# Editing a minibinder against Listeria MAQA_12711

The target is the UPF0178 protein MAQA_12711 from Listeria.

Target sequence: MPKIIVDADACPVKEEIKSLAQMFHLEVIYVASYNHFGKNRVDEHWIYVDTEKEAADLRIVNVSEKGDIVITQDIGLASMLLSKCTVFSNRGEIYQDEMMTLLLEQRESRAKARRRGEYGKGPKAMTEKDRQIFKQNLEQFLTKLKFLGVDDQ

Starting binder: QEEEEEEEEEEELSEALAALARRLFREIQRKFLEALEKNGGKATADQYKEFMAMLRDFVREVRARRRQQ

Structure prediction before any mutation:
Amino acid sequence: MPKIIVDADACPVKEEIKSLAQMFHLEVIYVASYNHFGKNRVDEHWIYVDTEKEAADLRIVNVSEKGDIVITQDIGLASMLLSKCTVFSNRGEIYQDEMMTLLLEQRESRAKARRRGEYGKGPKAMTEKDRQIFKQNLEQFLTKLKFLGVDDQ
Amino acid sequence: QEEEEEEEEEEELSEALAALARRLFREIQRKFLEALEKNGGKATADQYKEFMAMLRDFVREVRARRRQQ
């Protein structure tokens, strides 16, 4: 059975993930920096990492296994994980090889703009409709995995 | 006729660049997967940094080639 691994520092859909994981009997691991220490619930598995750059990304790579599901907005992390995992954005889109060049170019353009002092607006706030779209997309994927006959060990 | 040939050349170059970009991206992923296999499925911090540098160089290469077209 695959695990669900969550890049948790900025993930707005943790409740939706937890609900689906319980429904499908999947383990969830939340990876976060120590800045978010104390946000875990009693029945959740959290891994905390130092606040150093990219510490969470490295831990996610190293805890993930082939066939696992990862939730992240980090395009670089997603690029790294596509070789072994299914990677969802926080908005429920599955990253594909074909889109990664564009997404990486967009990330570089925004970084260059920031270095010149040109800040755009941040991401739009998540609405309840956005949360339900995420939940529907992840549920549809999990349902397909179940129908493909992935057996327990 | 010259315009048709120009359009076909521009379309072919664009398709060729897209195909090249996909091949380069997959090669970067393959090299990373190979590095993981050598370490029992785990990346070191240095390997993580190297992969990110390869992605950065990849994007810059694709952008440079696009500007030449």

All structures and effects on binding described here are computed predictions, not laboratory measurements.

## Helix 3 beside target S79 and M80

Q: What does F51Q, in helix 3 of the starting binder, do?

A: The variant is predicted to bind worse, so the starting design remains the parent, the best design so far on which edits are made. Binder F51 lies against target S79 and M80, whereas glutamine keeps only M80. Binder F25 also trades target L104 for L82, and binder V59 loses target E108. A polar amide probably covers this patch less well than a phenyl ring.

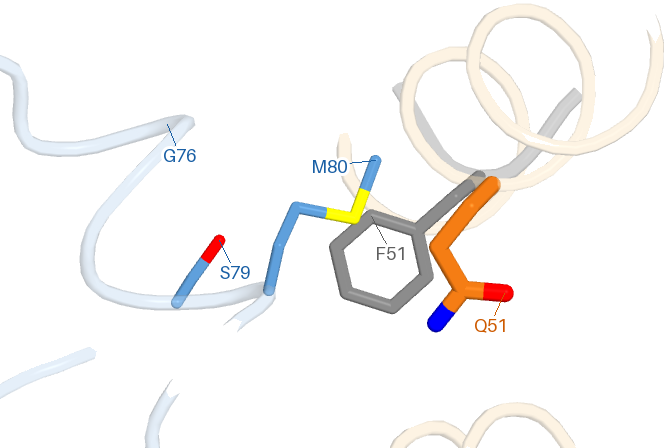
F51Q beside target G76, S79 and M80, with the old side chain gray, the new one orange and target residues blue. Dashes in these pictures mark polar contacts in a single prediction; the text goes by what most predictions agree on, which may be fewer bonds.

## Helix 2 near target E98, and the binder's N-terminus

Q: How does R22T in helix 2 fare?

A: Predicted affinity increases, and R22T is carried forward. The arginine has no lasting contact with the target, while threonine rests against target E98. Binder R26 gains a salt bridge to that glutamate, and binder V62 meets target T101. Removing a long, positive neighbor may free R26 to pair with the acid.

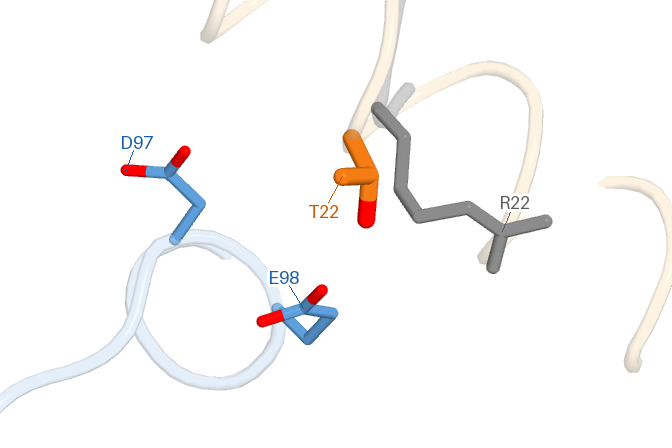
R22T with target D97 and E98.

Q: What follows from E2D in helix 1?

A: The edit is predicted to be neutral, and the parent stays. The side chain shortens but keeps its charge, and neither version holds a contact with the target.

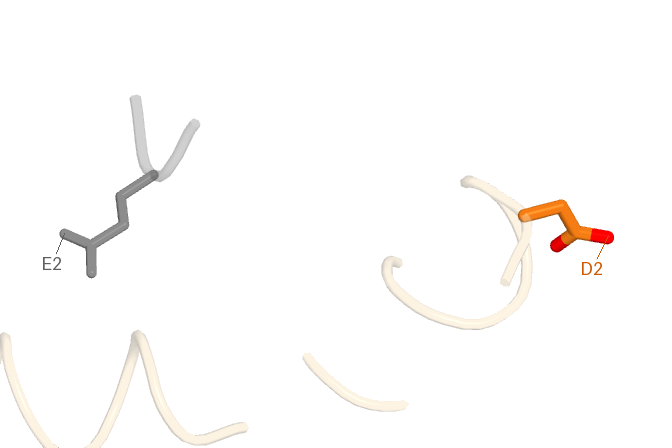
E2D, with the old binder laid onto the new pose and no target residue near enough to draw.

## Helix 3 and the charged surface around target R107

Q: What is the effect of R63W?

A: Predicted affinity decreases sharply. Binder R63 touches target E108 and hydrogen-bonds to S109, despite sitting near the target's positive K112. Tryptophan instead lies on target L104 and R107, and the whole binder shifts. New contacts form, but helix 2 loses ones with target D97, E98 and T101. The bulky ring seems a poor substitute for a flexible hydrogen-bond donor.

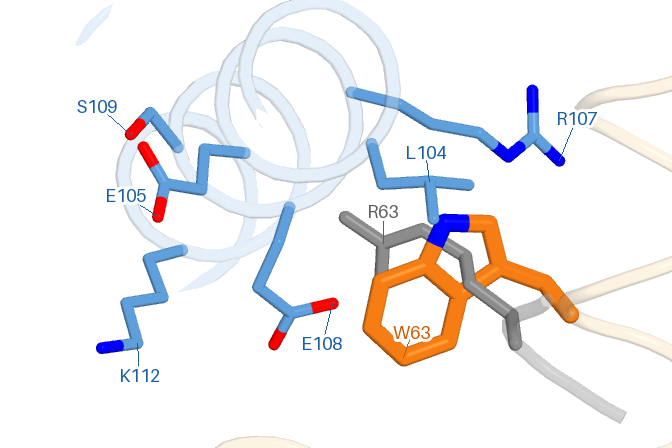
R63W among target L104, E105, R107, E108, S109 and K112.

Q: How does M52E compare with the parent?

A: It is predicted to bind better and becomes the new parent. Methionine touches target G76, whereas glutamate forms a salt bridge with target R107. Binder R63 also gains a salt bridge to target E105, and binder F25 picks up target L104. These gains apparently outweigh the cost of placing an acid near target D74.

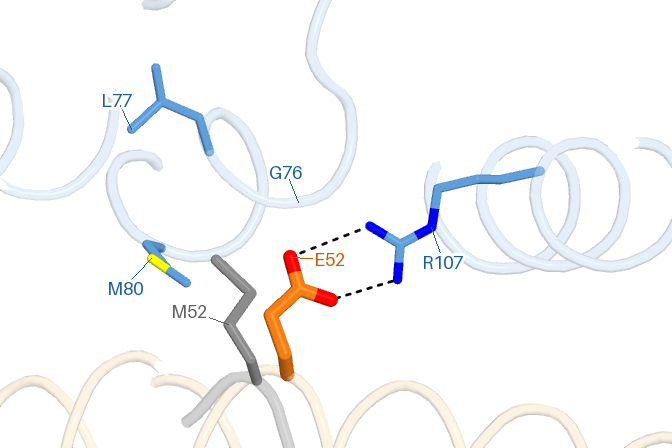
M52E with target G76, L77, M80 and R107.

## The surface around target M100 and L104

Q: What happens with E7Q+E10I+F25Q?

A: Predicted affinity is lower. Binder F25 spans target S79, D97, M100 and L104, but glutamine reaches only M100, and binder T22 loses target D97 and E98. Binder positions 7 and 10 make no stable target contact before or after. Loss of the ring is the likeliest cause, although this variant does not isolate it.

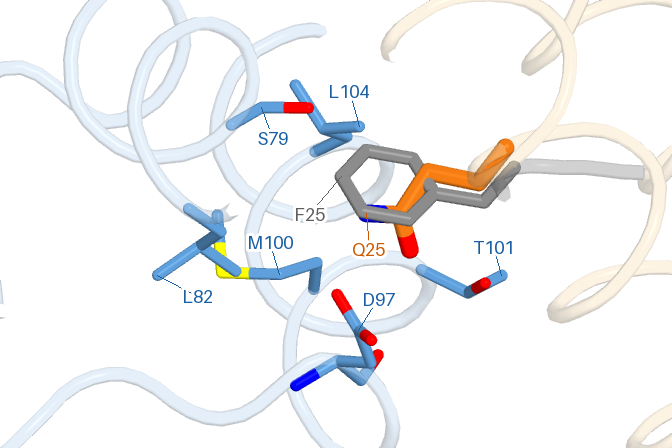
F25Q with target S79, L82, D97, M100, T101 and L104.

Q: And V59K, in helix 3?

A: This edit is predicted to be strongly deleterious. Valine fits against target L104, E105 and E108. Lysine retains only L104 and forms no salt bridge with either glutamate, while helix 2 loses contacts with target D97 and E98. The site probably suits a compact nonpolar group, since even glutamates offer hydrocarbon stems to lean on.

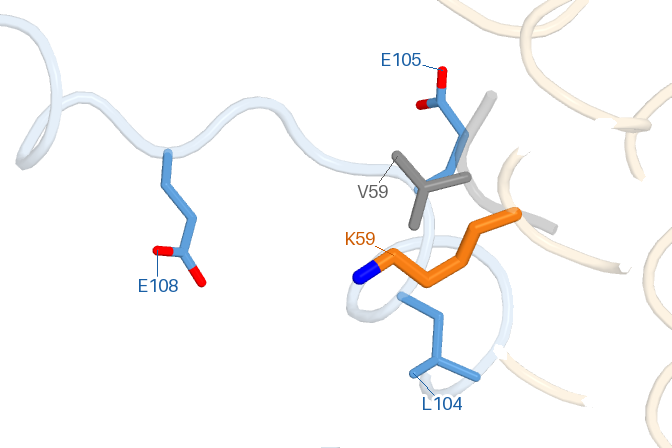
V59K with target L104, E105 and E108.

## Helix 2 beside target S79 and S83

Q: What does Q29V do?

A: Predicted affinity is about the same, and the parent keeps glutamine. Binder Q29 hydrogen-bonds to the backbone of target S79, whereas valine only grazes target S79 and S83. That bond appears to add little, perhaps because water can satisfy the same groups.

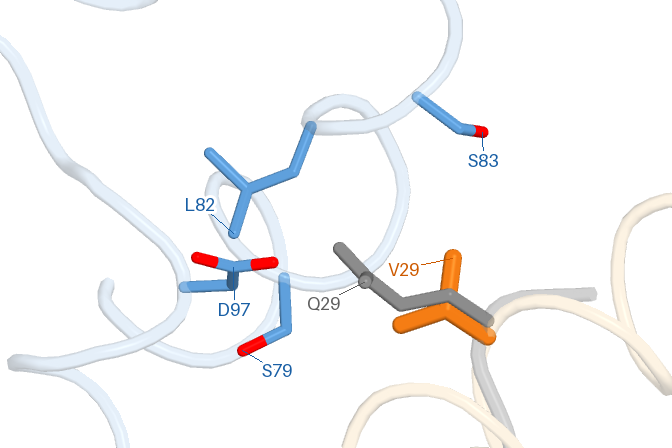
Q29V with target S79, L82, S83 and D97.

Q: What about the combination E6D+E10K+Q29V?

A: It ties with the parent by the score and is not kept. Valine again just brushes target S79 and S83, and binder T22 loses target D97. Binder positions 6 and 10 have no persistent target partner in either model, which may be why even a charge reversal is tolerated.

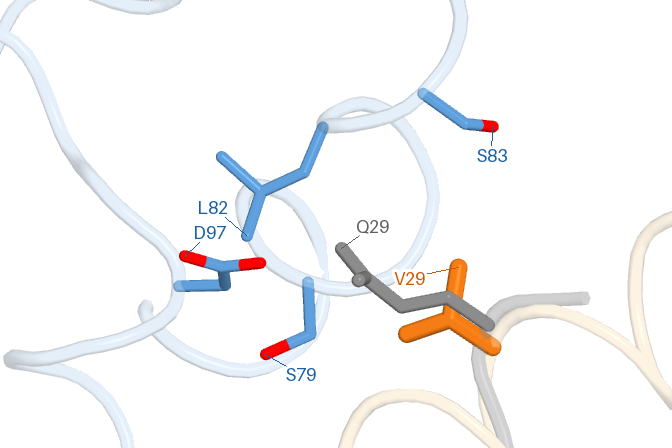
Q29V in the combined variant, near target S79, L82, S83 and D97.

## Along the target from D97 to S109

Q: How does R63Y fare?

A: The variant is inferior by the score. In this parent, binder R63 hydrogen-bonds to target S109 and the E105 backbone, forms a salt bridge with E105 and touches E108. Tyrosine merely rests on target T101 and E105. Binder R66 loses its own salt bridge to E105, and binder V59 and V62 each lose a contact. Arginine's charge and hydrogen bonding likely suit this acidic stretch better.

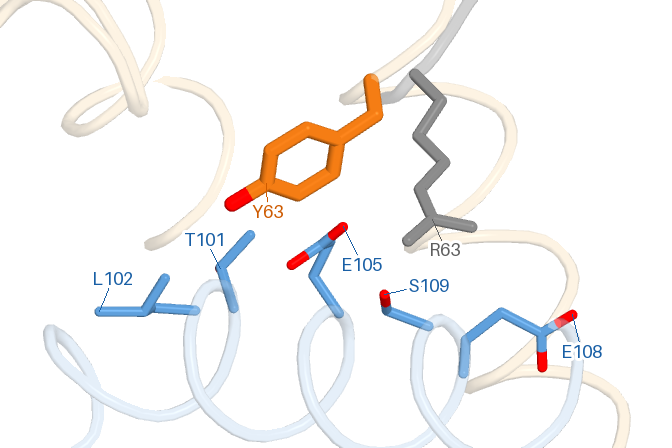
R63Y with target T101, L102, E105, E108 and S109.

Q: What is the result of F25L?

A: The variant is predicted to bind worse. Leucine keeps target M100 and L104 but misses S79 and D97. Binder T22 also loses target E98, and binder R63 loses its salt bridge to target E105. Being hydrophobic seems insufficient here, and the size and flat shape of phenylalanine probably matter too.

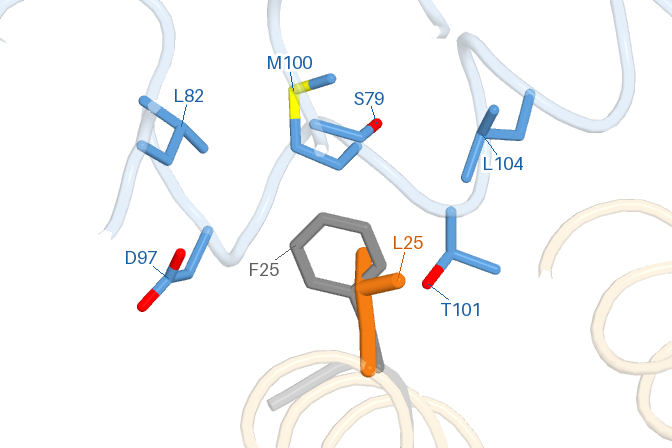
F25L with target S79, L82, D97, M100, T101 and L104.

Q: How does L24R+Q29V+R63F compare with the parent?

A: Predicted affinity is much lower. Phenylalanine at binder position 63 scarcely reaches target E105 and makes none of arginine's polar bonds. Binder L55 loses target S79, though binder R60 gains a salt bridge to target E108. Binder position 24 has no steady partner on the target, and Q29V alone is predicted to be neutral. Suspicion therefore falls on R63F, but a contribution from L24R cannot be excluded.

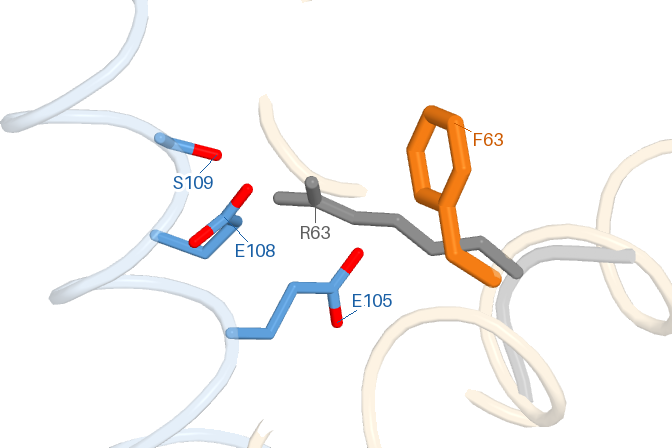
R63F with target E105, E108 and S109.

## The start of helix 3, facing target E54 and L58

Q: What happens with E2D+A45Y+Y48I?

A: Predicted affinity is higher, and all three edits enter the parent. Binder A45 hardly reaches target L58, whereas tyrosine lies against target E54 and L58. At binder position 48, isoleucine gives up tyrosine's contact and hydrogen bond with target D57, keeps target E54 and M80, and adds L58. Binder E52 now sits near the like-charged target D57.

E2D makes no lasting contact and is predicted to be neutral alone in an earlier parent. Fuller coverage of target L58 is thus a plausible explanation, but the shares of A45Y and Y48I cannot be separated.

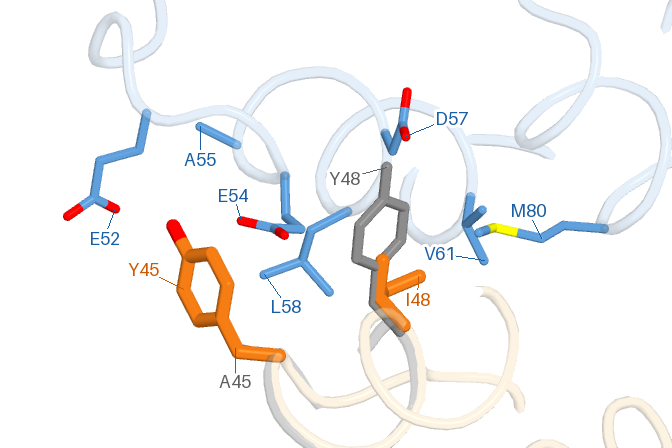
Y48I and A45Y with target E52, E54, A55, D57, L58, V61 and M80.

Q: What does Y45F do to this parent?

A: Predicted affinity barely moves, so tyrosine stays. Phenylalanine keeps target E54 and L58 and also touches target E52 and A55. The hydroxyl appears dispensable, and a wider set of contacts does not necessarily improve the prediction.

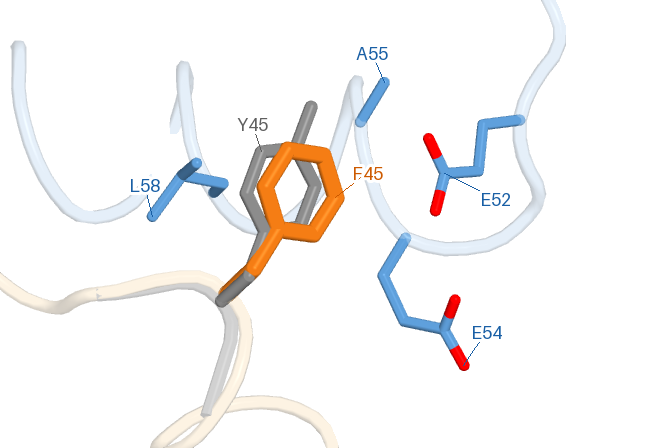
Y45F with target E52, E54, A55 and L58.

## Helix 2 and the flanking helices

Q: What is the effect of F25Y?

A: The edit is predicted to be deleterious. Tyrosine touches target S79, D97, M100 and L104 just as phenylalanine does, while binder Q29 loses a hydrogen bond to target D97. The added hydroxyl may be awkward to accommodate, but the contacts do not clearly explain the result.

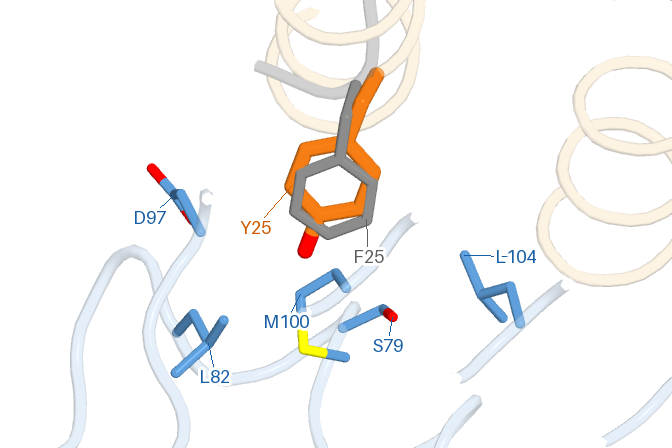
F25Y with target S79, L82, D97, M100 and L104.

Q: How does E9R+Q29V+L33Q fare?

A: It is predicted to bind about as well as the parent and is not adopted. Q29V removes hydrogen bonds to target D97 and the S79 backbone. L33Q turns a glancing contact with target S83 into a closer one, with hydrogen bonds to S83 and the target's M80 backbone. Binder position 9 stays unengaged. The gains and losses may cancel, or each may be small.

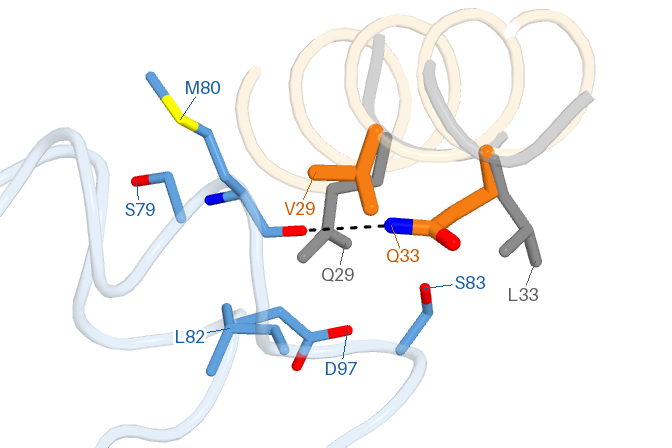
Q29V and L33Q with target S79, M80, L82, S83 and D97.

Q: What does L33Q do alone?

A: It is predicted to be neutral, and leucine stays. The glutamine hydrogen-bonds to target S83, but this extra polar link seems to bring little net benefit.

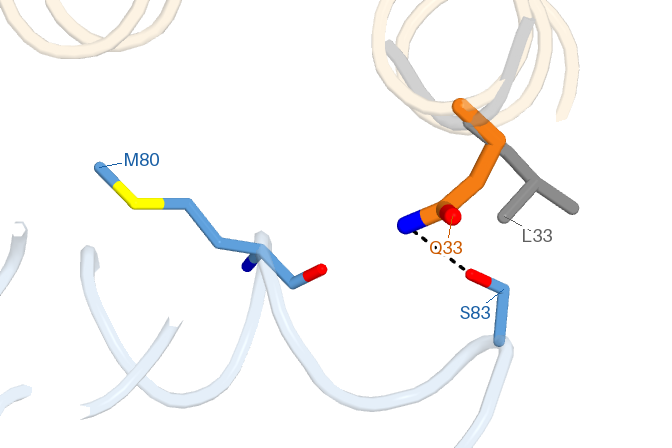
L33Q with target M80 and S83.

Q: And E9R alone?

A: Predicted affinity is essentially unchanged, and the parent stands. Neither side chain at binder position 9 engages the target consistently. Binder Q29 loses its hydrogen bond to target D97 here too, which suggests that this loss does not by itself explain the F25Y result.

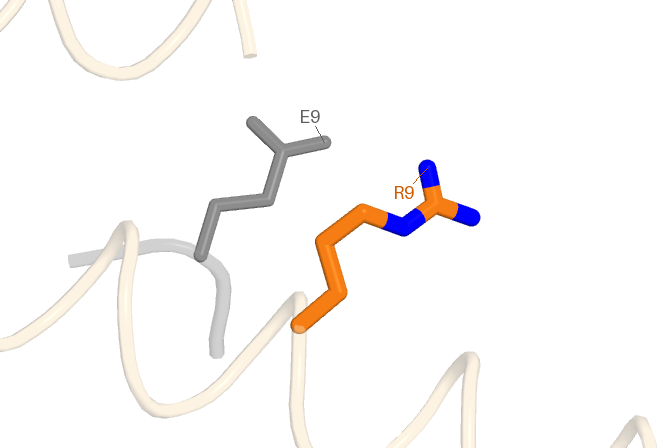
E9R, with the old binder laid onto the new pose and no target residue near enough to draw.

Q: What comes of E9R+F25Y+R63W?

A: Predicted affinity decreases, and the edits are not kept. Binder Y25 retains phenylalanine's partners, and R9 has no steady ones. Binder W63 hydrogen-bonds to target E105 and lies against E105, E108 and K112, but lacks arginine's bond to target S109. Binder A21, T22 and L55 lose target T101, E98 and S79, respectively. F25Y and R63W are each predicted to be deleterious alone, so both may contribute.

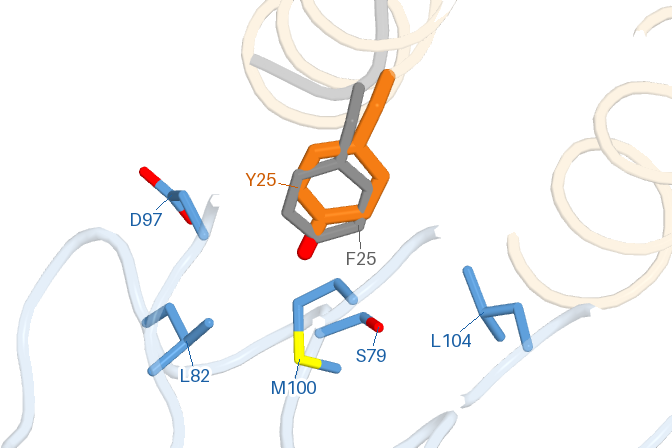
F25Y in the combined variant, with target S79, L82, D97, M100 and L104.

## The whole interface

The best design carries E2D+R22T+A45Y+Y48I+M52E. It is predicted to bind far better than the starting binder, and its interface is modelled with confidence.

Final binder: QDEEEEEEEEEELSEALAALATRLFREIQRKFLEALEKNGGKATYDQIKEFEAMLRDFVREVRARRRQQ

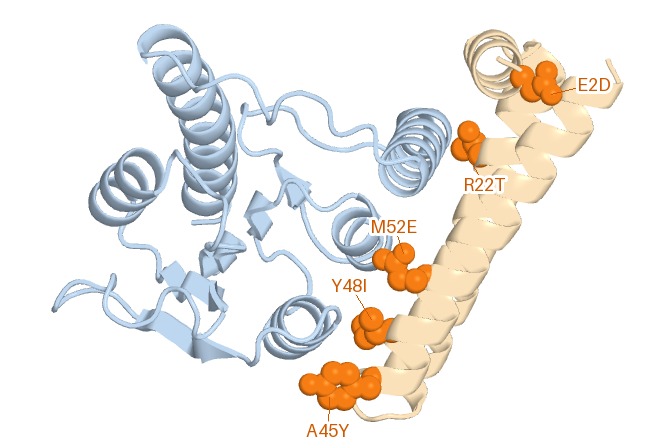
The final complex, with the target pale blue, the binder pale orange and side chains that differ from the start as orange spheres.

The predictions favor a nonpolar center over target S79, M80, M100 and L104. Binder position 25 does best with phenylalanine, ahead of both leucine and tyrosine. Phenylalanine is preferred to glutamine at 51, and valine is strongly preferred to lysine at 59. Binder F32, L55 and F58 complete this surface, although no variant tests them. Near target E54 and L58, the favored pairing is an aromatic ring at binder position 45 with isoleucine at 48.

Around that center, the predictions favor well-placed polar partners: binder E52 facing target R107, binder R63 beside target E105 and S109, and a small threonine at binder position 22, with neighboring R26 reaching target D97 and E98. Binder positions 2, 6, 9, 10, 29 and 33 tolerate at least some change. The edits to avoid, by these predictions, are aromatic rings at binder position 63, lysine at 59, and polar or smaller replacements for the phenylalanines at 25 and 51.